An antibody Fv against acylphosphatase: a round-by-round account

The target is an acylphosphatase from Pteriomorphia, a small enzyme that hydrolyses acyl phosphates, and the binder is an antibody Fv with one heavy and one light chain. The site poses a mixed chemical problem. One side is a helix face carrying aromatic, aliphatic and basic side chains. The other is the chain's C-terminal tail, where two acidic residues sit among a proline, a threonine and a terminal tryptophan. A binder has to cover greasy surface while satisfying exposed polar groups and backbone, and it must suit a positive charge at one end and negative charges at the other.

Target sequence: MAYQRFISVDFELCGNVQGVAMKPYTYVEANKIGVVGKMMNTEKGTIRGTIQGNKSQIENMKNYLVTRGSPYSSVSKATFYNEHEVVHREFSKFTIDPTDW
Starting antibody, heavy and light chains: VH: EVKLQESGGGLVQPGGSLKLSCATSGFTFGRKSMYWVRQTPEKRLEWVAYILPGVGYTYYPDTVKGRFTISRDNAKNTLYLQMSRLKSEDTAMYYCARRGSGGEIAYWGQGTTVTVSS VL: DIVLTQSPSSLSASLGDTITITCHASQNIDGYFSWYQQKPGNIPKLLIYKASNLGTGVPSRFSGSGSGTGFTLTISSLQPEDIATYYCQQADVFSATFGGGTKLEIK

Computed backbone of the complex, before any changes:
């Protein structure tokens, strides 16, 4: 059957990623690509989140997180885990908290 | 001490253009999100433009989208608002404002008045 | 966008009173919610951020509360210097939506 499959992926970003506007720049890029999900700062100085979308959207988003980020960010390590198919996307949009940019 | 000082306001006819400036000091300007917020004669507060840190993406409410352009010169610590095709309802005090990490605005400039009148 | 409905639009109270001002949001919000005081002839001043945190130098007789769709500013022990217009504000990622304001007068 020809129907769109969605992929869910969790991620964690290490490096100089907090206080450098990483979250709002990622929010803009996520909306351009069309992924849904969330991201947040952790107490360890990393960023964690979840992205969901079709295969192409997920590949584009992973590439953004690894290679671009914000003008001030430096991602030293990007970990993607818990990758699986979902029948429905579990978020209506990509969200960030408006804190600690 | 954080300082924000707007300039460039004045009287303009409908359909006209005006460019506002906001000189900033006392913080790392290029790393902060900024707003232009206006206060109408009826005392309503309305955001009219937003810019991300760095070279920054920009955002506008529908009321001014396509007519207003926010920009920044991070080397000069200066925020700008280019206003075009001005309407009488754009008459307001225009504030330069720094967005805080919780979405609050703790720092406001003194404002510059724009009057759009025939 | 979220619509903020602030009430009352004006309020008259006596010195020493405790008053409340409410702000209703058209949909649930995460508590990224602020209150401002604007005295006549002045620029707005931050009172409360993140729904309940006092801004710098704000007296403890000001307090904020609420979650979901309902938010409240409480001013206890009203003082003469509290004559002002009060505004609520919700933050989204880029927008800063304000309520219509509450003009406070003291008898």
């Amino acid at each position: 059957m020809a129907y769109q499959r969605f992929i869910s992926v969790d991620f964690e970003l290490c490096g100089n990623v907090q206080g450098v506007a990483m979250k709002p720049y990622t929010y803009v890029e996520a909306n351009k690509i069309g992924v849904v999900g969330k991201m947040m700062n952790t107490e360890k100085g990393t960023i964690r989140g979840t992205i969901q979308g079709n295969k192409s959207q997920i590949e584009n988003m992973k590439n953004y997180l690894v290679t671009r980020g914000s003008p001030y960010s430096s991602v030293s390590k990007a970990t993607f885990y818990n990758e699986h198919e979902v029948v429905h996307r579990e978020f209506s949009k990509f969200t960030i908290d408006p804190t600690d940019w | 001490e954080v300082k924000l000082q707007e300039s460039g306001g004045g009287l303009v006819q409908p359909g006209g253009s005006l460019k506002l400036s906001c000189a900033t000091s006392g913080f790392t300007f290029g790393r902060k999100s900024m707003y232009w917020v206006r206060q109408t004669p009826e005392k309503r507060l309305e955001w009219v433009a937003y810019i991300l840190p760095g070279v920054g993406y920009t955002y506008y409410p529908d009321t001014v989208k396509g007519r207003f352009t926010i920009s920044r010169d991070n080397a000069k610590n200066t925020l700008y608002l280019q206003m075009s095709r001005l309407k009488s309802e754009d008459t307001a005090m225009y504030y330069c404002a720094r967005r805080g990490s919780g979405g609050e605005i703790a720092y406001w400039g003194q404002g510059t008045t724009v009057t759009v009148s025939s | 966008d979220i619509v903020l409905t602030q009430s009352p639009s004006s309020l008259s109270a006596s010195l020493g009173d405790t008053i409340t001002i409410t702000c209703h949001a058209s949909q649930n919000i995460d508590g990224y919610f602020s209150w401002y005081q604007q005295k006549p002839g002045n620029i707005p001043k931050l009172l409360i951020y993140k729904a309940s945190n006092l801004g710098t130098g704000v007296p403890s007789r000001f307090s904020g509360s609420g979650s979901g769709t309902g938010f409240t500013l409480t001013i206890s022990s009203l003082q003469p210097e509290d004559i002002a217009t009060y505004y609520c504000q919700q933050a989204d990622v880029f927008s800063a939506t304000f309520g219509g304001g509450t003009k406070l007068e003291i008898k």

Residues are numbered sequentially along each chain, not by an antibody scheme. On the target, the helix contributes P24, Y25, Y27, V28 and K32, the tail runs from I96 to W101, and loop residues V20, A21 and Y72 complete the site. In the starting model, heavy L52, P53 and Y57 covered the helix side, heavy R99 and light Y32 met the tail, and light V93 and F94 lay between them. Heavy G30 and R31 reached Y72.

Every structure here was modelled, and the effect of each replacement was inferred from how favorably a structure prediction model judged the interface; nothing was measured.

The first round made the replacement Y57R in the second heavy-chain CDR. The change was predicted to hurt binding badly, so the parent sequence stayed as it was. Y57 had packed against target Y25, V28 and K32 and hydrogen-bonded to K32. With arginine there, the model settled on no reliable placement, so no new contacts can be read. A likely reason is that arginine brings a positive charge towards the target's own lysine and gives up the aromatic ring.

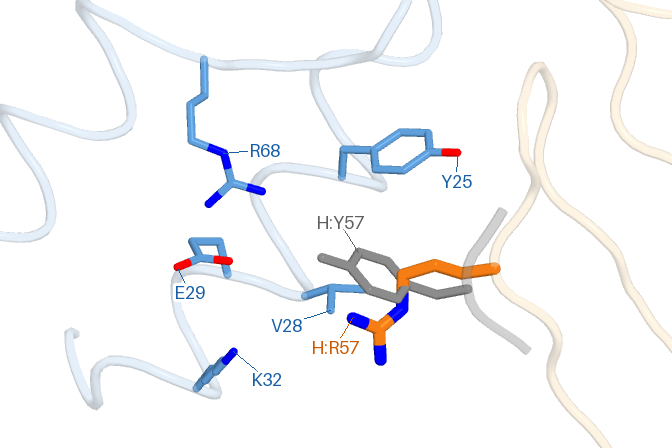
Close-up of heavy Y57R near target Y25, V28 and K32, with the old side chain in gray, the new one in orange and the target's residues in blue. Dashes in these pictures mark polar contacts in a single prediction; the discussion ignores those that don't recur across predictions.

The next round paired heavy L52Q with light Y32F. The L52Q/Y32F variant was predicted to lose a great deal of affinity for the target, and it was not carried forward. L52 had sat on target P24 and Y25, while light Y32 had packed on P98 and T99 in the tail. The variant's pose was too uncertain to interpret. Glutamine is polar and probably suits the greasy P24/Y25 patch poorly, but the light-chain replacement came with it, and the two effects cannot be separated.

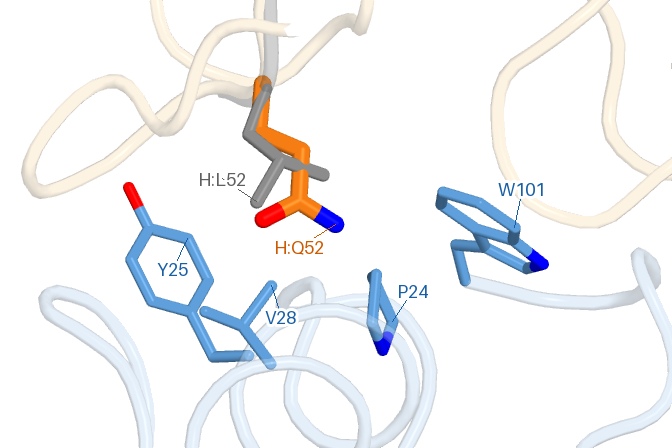
Close-up of heavy L52Q, laid onto the earlier design's pose, near target P24, Y25, V28 and W101.

Two heavy-chain arginines were then replaced together, as R31Y/R99A. This one was a drop, predicted to bind the target far worse, and the parent sequence was kept. R31 had packed on target Y72. R99, in the third CDR, had hydrogen-bonded through its side chain to the backbone of P98 and packed on W101. The model again gave no dependable pose. Alanine cannot make a side-chain hydrogen bond, which may have mattered, though this pair alone does not show which replacement did the damage.

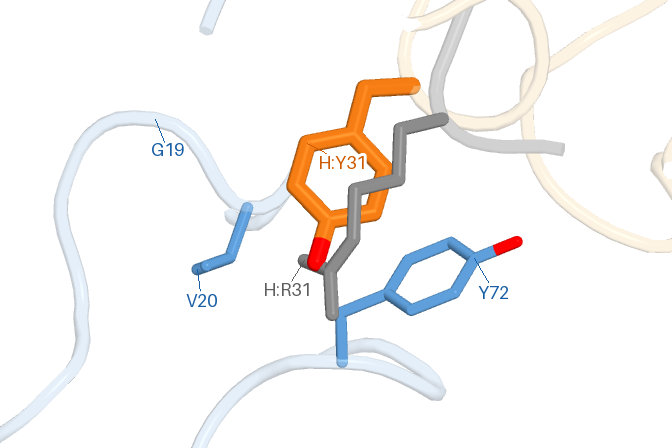
Close-up of heavy R31Y near target G19, V20 and Y72.

The following round changed a single glycine in the third heavy-chain CDR, G103A. The change was predicted to help binding, by a plain margin, and A103 became part of the parent sequence. G103 had made only slight contact with target P98, whereas the alanine packed against it. The added methyl group probably gives the proline a little more nonpolar surface to rest on.

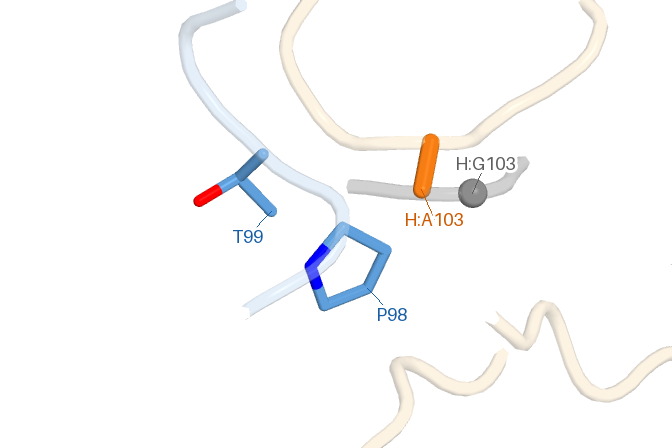
Close-up of heavy G103A near target P98 and T99.

Heavy R31E/Y59N came next. The double variant was predicted to lose much of its affinity for the target, and both replacements were dropped. E31 no longer held Y72, and N59 lost the slight touch that Y59 had made on V28. Heavy Y57 also let go of Y25. In partial exchange, heavy S33 packed on W101 and heavy Y50 hydrogen-bonded to it. The loss of contact with Y72 and the helix is the likeliest reason, though the share due to each replacement is unknown.

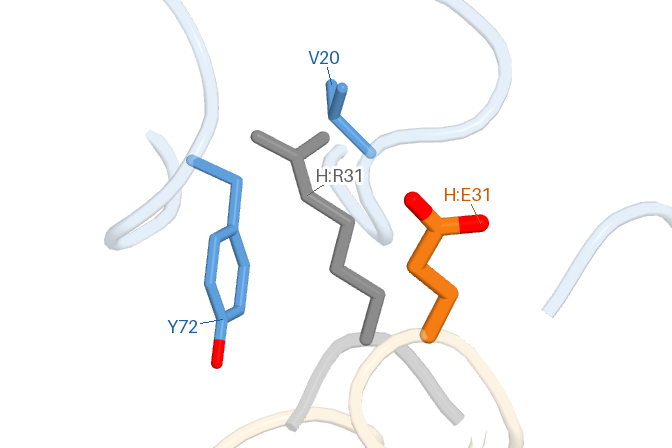
Close-up of heavy R31E near target V20 and Y72.

Heavy R99 was then changed alone, to phenylalanine. R99F was a drop, predicted to bind the target far worse, and the arginine stayed. F99 still packed on W101 but lost the side-chain hydrogen bond to the backbone of P98, which a hydrocarbon ring cannot make. Light Y32 gained packing on D97 and light F94 on P24, while heavy G56 lost its backbone hydrogen bond to Y25. The missing polar contact at P98 is a reasonable explanation.

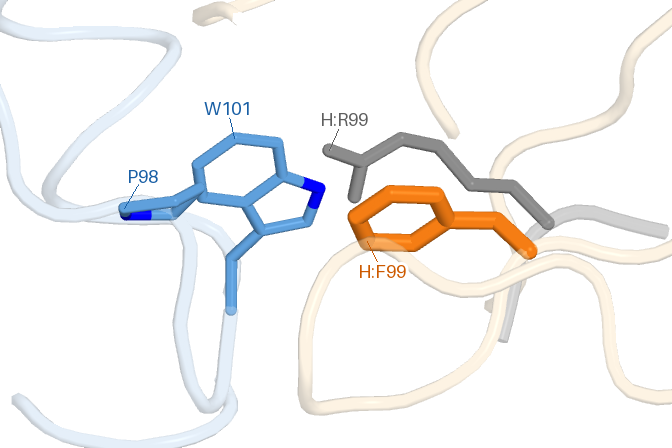
Close-up of heavy R99F near target P98 and W101.

The next pair was heavy L52M with light I29T. The change was predicted to help binding, again by a plain margin, and both replacements entered the parent sequence. L52, which by now also reached W101, gave way to a methionine that packed on P24, Y25 and V28. Methionine's long, flexible, nonpolar side chain suits that helix surface. Light position 29 had no steady contact with the target before or after, but T29 was never tested apart from M52, so its contribution remains open.

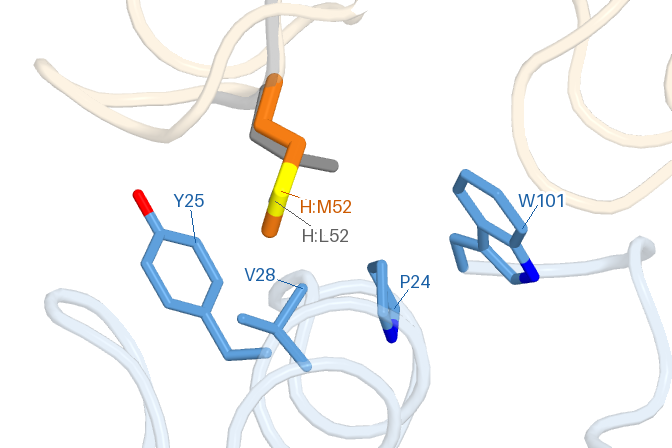
Close-up of heavy L52M near target P24, Y25, V28 and W101.

Heavy G30Y was then combined with light Y32R. The variant was predicted to lose affinity for the target by a large margin, and neither replacement was kept. G30 had given a backbone hydrogen bond to Y72; Y30 packed on Y72 instead, while neighboring R31 lost its packing there. Light Y32 had hydrogen-bonded to D97 and packed on P98 and T99, but R32 held only a hydrogen bond to the backbone of I96. Heavy R99 lost its hydrogen bond at P98, and S101 exchanged a backbone pairing with D100 for packing on it. So many contacts moved that neither replacement can be blamed on its own.

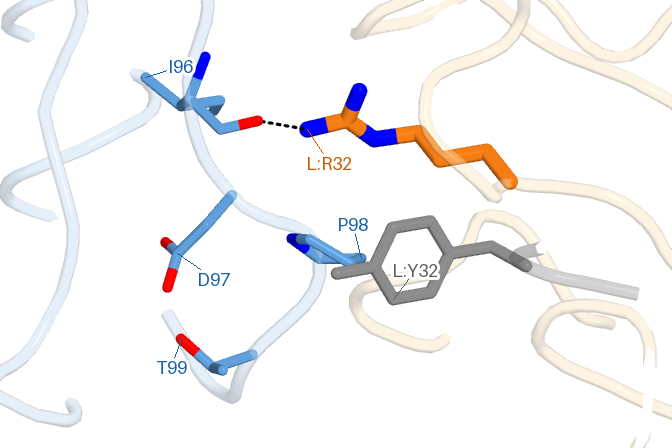
Close-up of light Y32R near target I96, D97, P98 and T99.

The next round altered the tip of the second heavy-chain CDR with P53A/G54I. It was a drop, predicted to bind the target far worse, and the parent sequence stood. P53 had packed on A21 and given a backbone hydrogen bond to Y25, and G54 had given one to Y72. No trustworthy pose emerged for the variant. Isoleucine is far bulkier than glycine and could disturb so close an approach, but the loss of the proline may have contributed too.

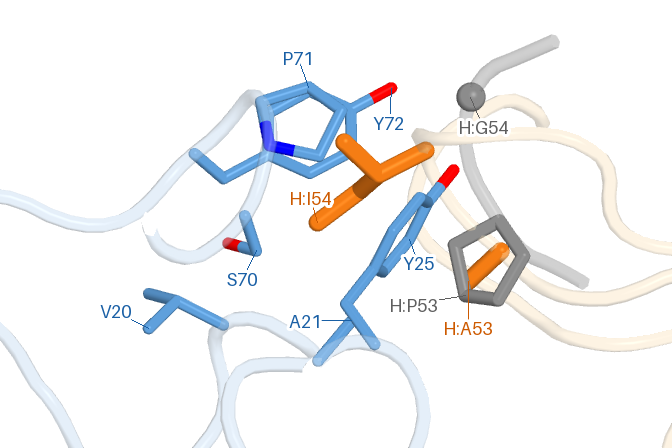
Close-up of heavy P53A and G54I, laid onto the earlier design's pose, near target A21, Y25 and Y72.

Heavy G102E put an acidic side chain in the third CDR. The change was predicted to hurt binding, and glycine was retained. G102 had made only slight contact with T99, and E102 packed on it more fully, so contact alone would have suggested the opposite result. A plausible reason is charge: T99 lies between D97 and D100 in the tail, and a glutamate brings more negative charge to an already acidic stretch.

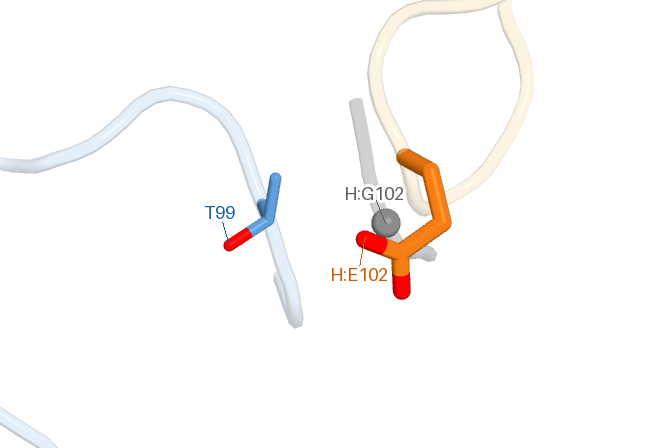
Close-up of heavy G102E near target T99.

Light F94Y followed, adding one hydroxyl group to a ring. The variant was predicted to lose affinity for the target, and F94 was kept. F94 had packed on Y27, V28 and W101, while Y94 made only a marginal contact with Y27. The extra polar group probably fits poorly among these largely nonpolar surfaces.

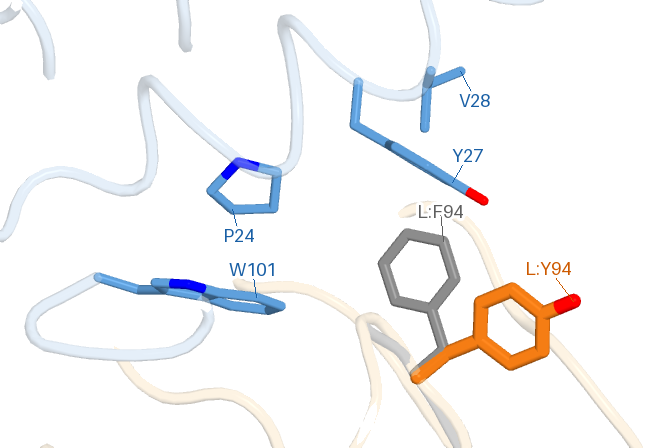
Close-up of light F94Y near target P24, Y27, V28 and W101.

Heavy position 52 was then revisited with M52I. This was a drop, predicted to bind the target worse, and methionine remained in the parent sequence. I52 still packed on P24 and Y25 but no longer reached V28. Heavy G56 lost its backbone hydrogen bond to Y25, and light F94 lost V28. Isoleucine is as greasy as methionine but shorter, so reach is the likely difference.

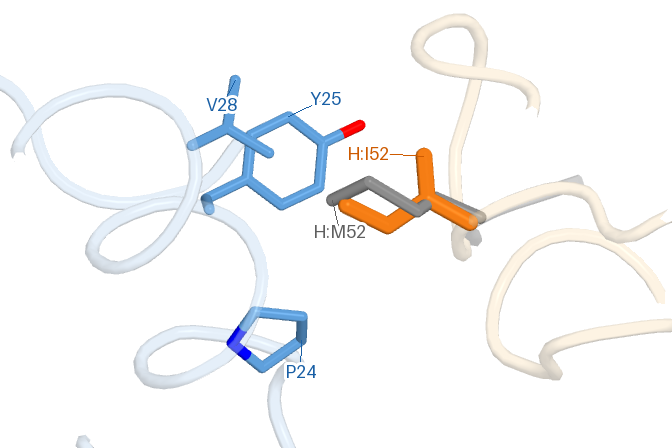
Close-up of heavy M52I near target P24, Y25 and V28.

Light A91V changed a residue in the third light-chain CDR that does not steadily touch the target. The change was predicted to help binding, by a plain margin, and V91 was carried forward. The contacts do not explain this. Position 91 stayed out of contact, and nearby light V93 lost packing on I96 and W101, while F94 lost V28. An effect within the antibody itself is possible, but the model does not show one.

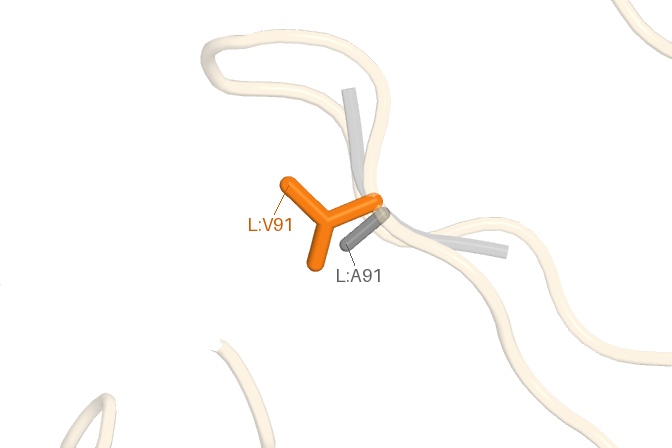
Close-up of light A91V, with no target residue close enough to be drawn.

Heavy R99 was tried once more, as R99Y. The variant was predicted to lose affinity for the target, and arginine stayed. Y99 kept the side-chain hydrogen bond to the backbone of P98 and the packing on W101, and heavy Y50 gained packing on W101. The listed contacts therefore do not account for the loss. One possibility is the missing positive charge, which should be welcome near an acidic tail.

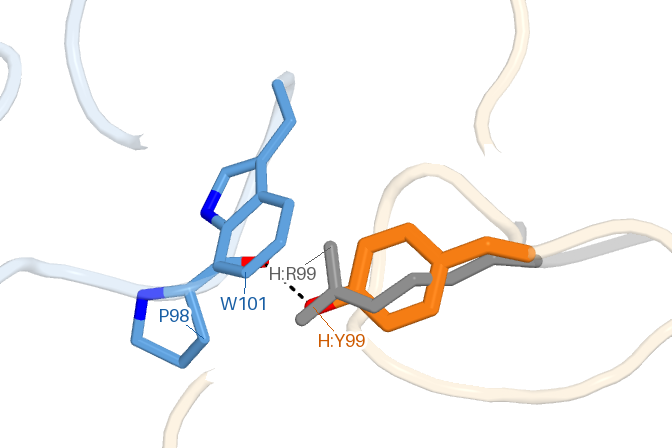
Close-up of heavy R99Y near target P98 and W101.

Light Y32R was then tested alone. It was a drop, predicted to bind the target worse, and the tyrosine was retained. R32 formed a salt bridge with D97 and still packed on T99, but it lost P98. The new charge pairing evidently did not make up for the change, perhaps because the tyrosine ring covers the proline better.

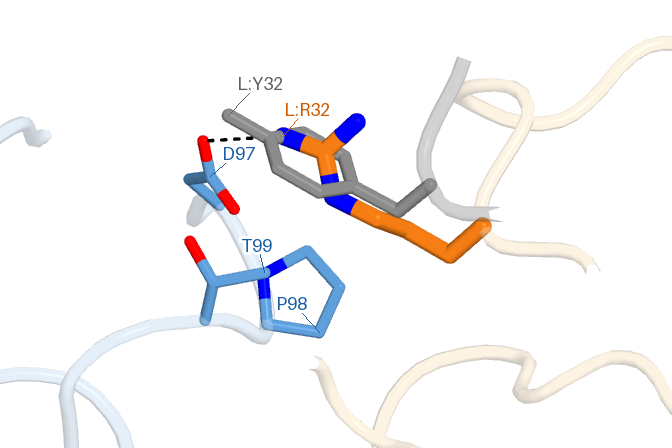
Close-up of light Y32R near target D97, P98 and T99.

Heavy R31K/Y57W was the last pair. The change was predicted to hurt binding, and neither replacement was adopted. K31 kept its packing on Y72. W57 packed on V28 and K32 but lost the hydrogen bond to K32 that Y57 had made. That lost bond is the clearest difference, although the two replacements were not separated.

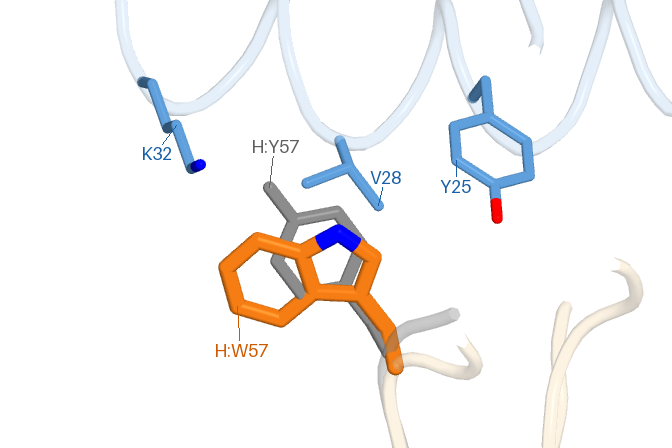
Close-up of heavy Y57W near target Y25, V28 and K32.

The best design was therefore the one reached with A91V. It carries heavy L52M and G103A and light I29T and A91V, and it was predicted to bind far better than the starting antibody, with a confidently modelled interface.

Final antibody, heavy and light chains: VH: EVKLQESGGGLVQPGGSLKLSCATSGFTFGRKSMYWVRQTPEKRLEWVAYIMPGVGYTYYPDTVKGRFTISRDNAKNTLYLQMSRLKSEDTAMYYCARRGSGAEIAYWGQGTTVTVSS VL: DIVLTQSPSSLSASLGDTITITCHASQNTDGYFSWYQQKPGNIPKLLIYKASNLGTGVPSRFSGSGSGTGFTLTISSLQPEDIATYYCQQVDVFSATFGGGTKLEIK

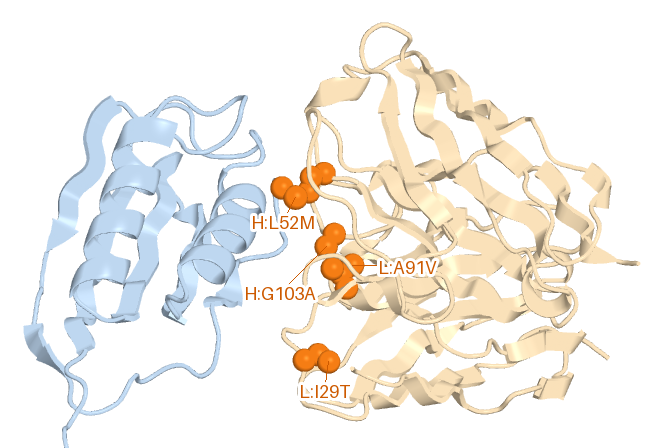
The whole final complex, with the target in pale blue, the binder in pale orange and the side chains that differ from the start shown as orange spheres.

Taken together, the predictions favor a binder that treats the helix and the tail differently. Against P24, Y25 and V28, heavy position 52 wants a long, flexible, nonpolar side chain: methionine did better than isoleucine, and did better than leucine in a round shared with I29T. Glutamine failed there, though in company. Heavy position 57 favors tyrosine, which offers both a ring and a hydrogen bond to K32. Arginine is best avoided, and tryptophan looks unhelpful, with some doubt because it was tested alongside R31K. Light position 94 favors a plain phenylalanine over tyrosine.

At the tail, heavy position 99 favors arginine, which reaches the backbone of P98 and packs on W101. Phenylalanine and tyrosine each fell short alone, and alanine did so as part of a pair. Light position 32 favors tyrosine against P98 and T99, even over an arginine that pairs with D97. A small alanine at heavy 103 suits P98, while glutamate at heavy 102 is best avoided.

Around Y72 the evidence is less certain, since every change at heavy 30, 31, 53 and 54 was made in a pair. Keeping the glycines, the proline and the arginine is the cautious choice. Finally, A91V is a reminder that a residue away from the interface can shift the prediction, and that a new contact, as with G102E, does not guarantee a better one.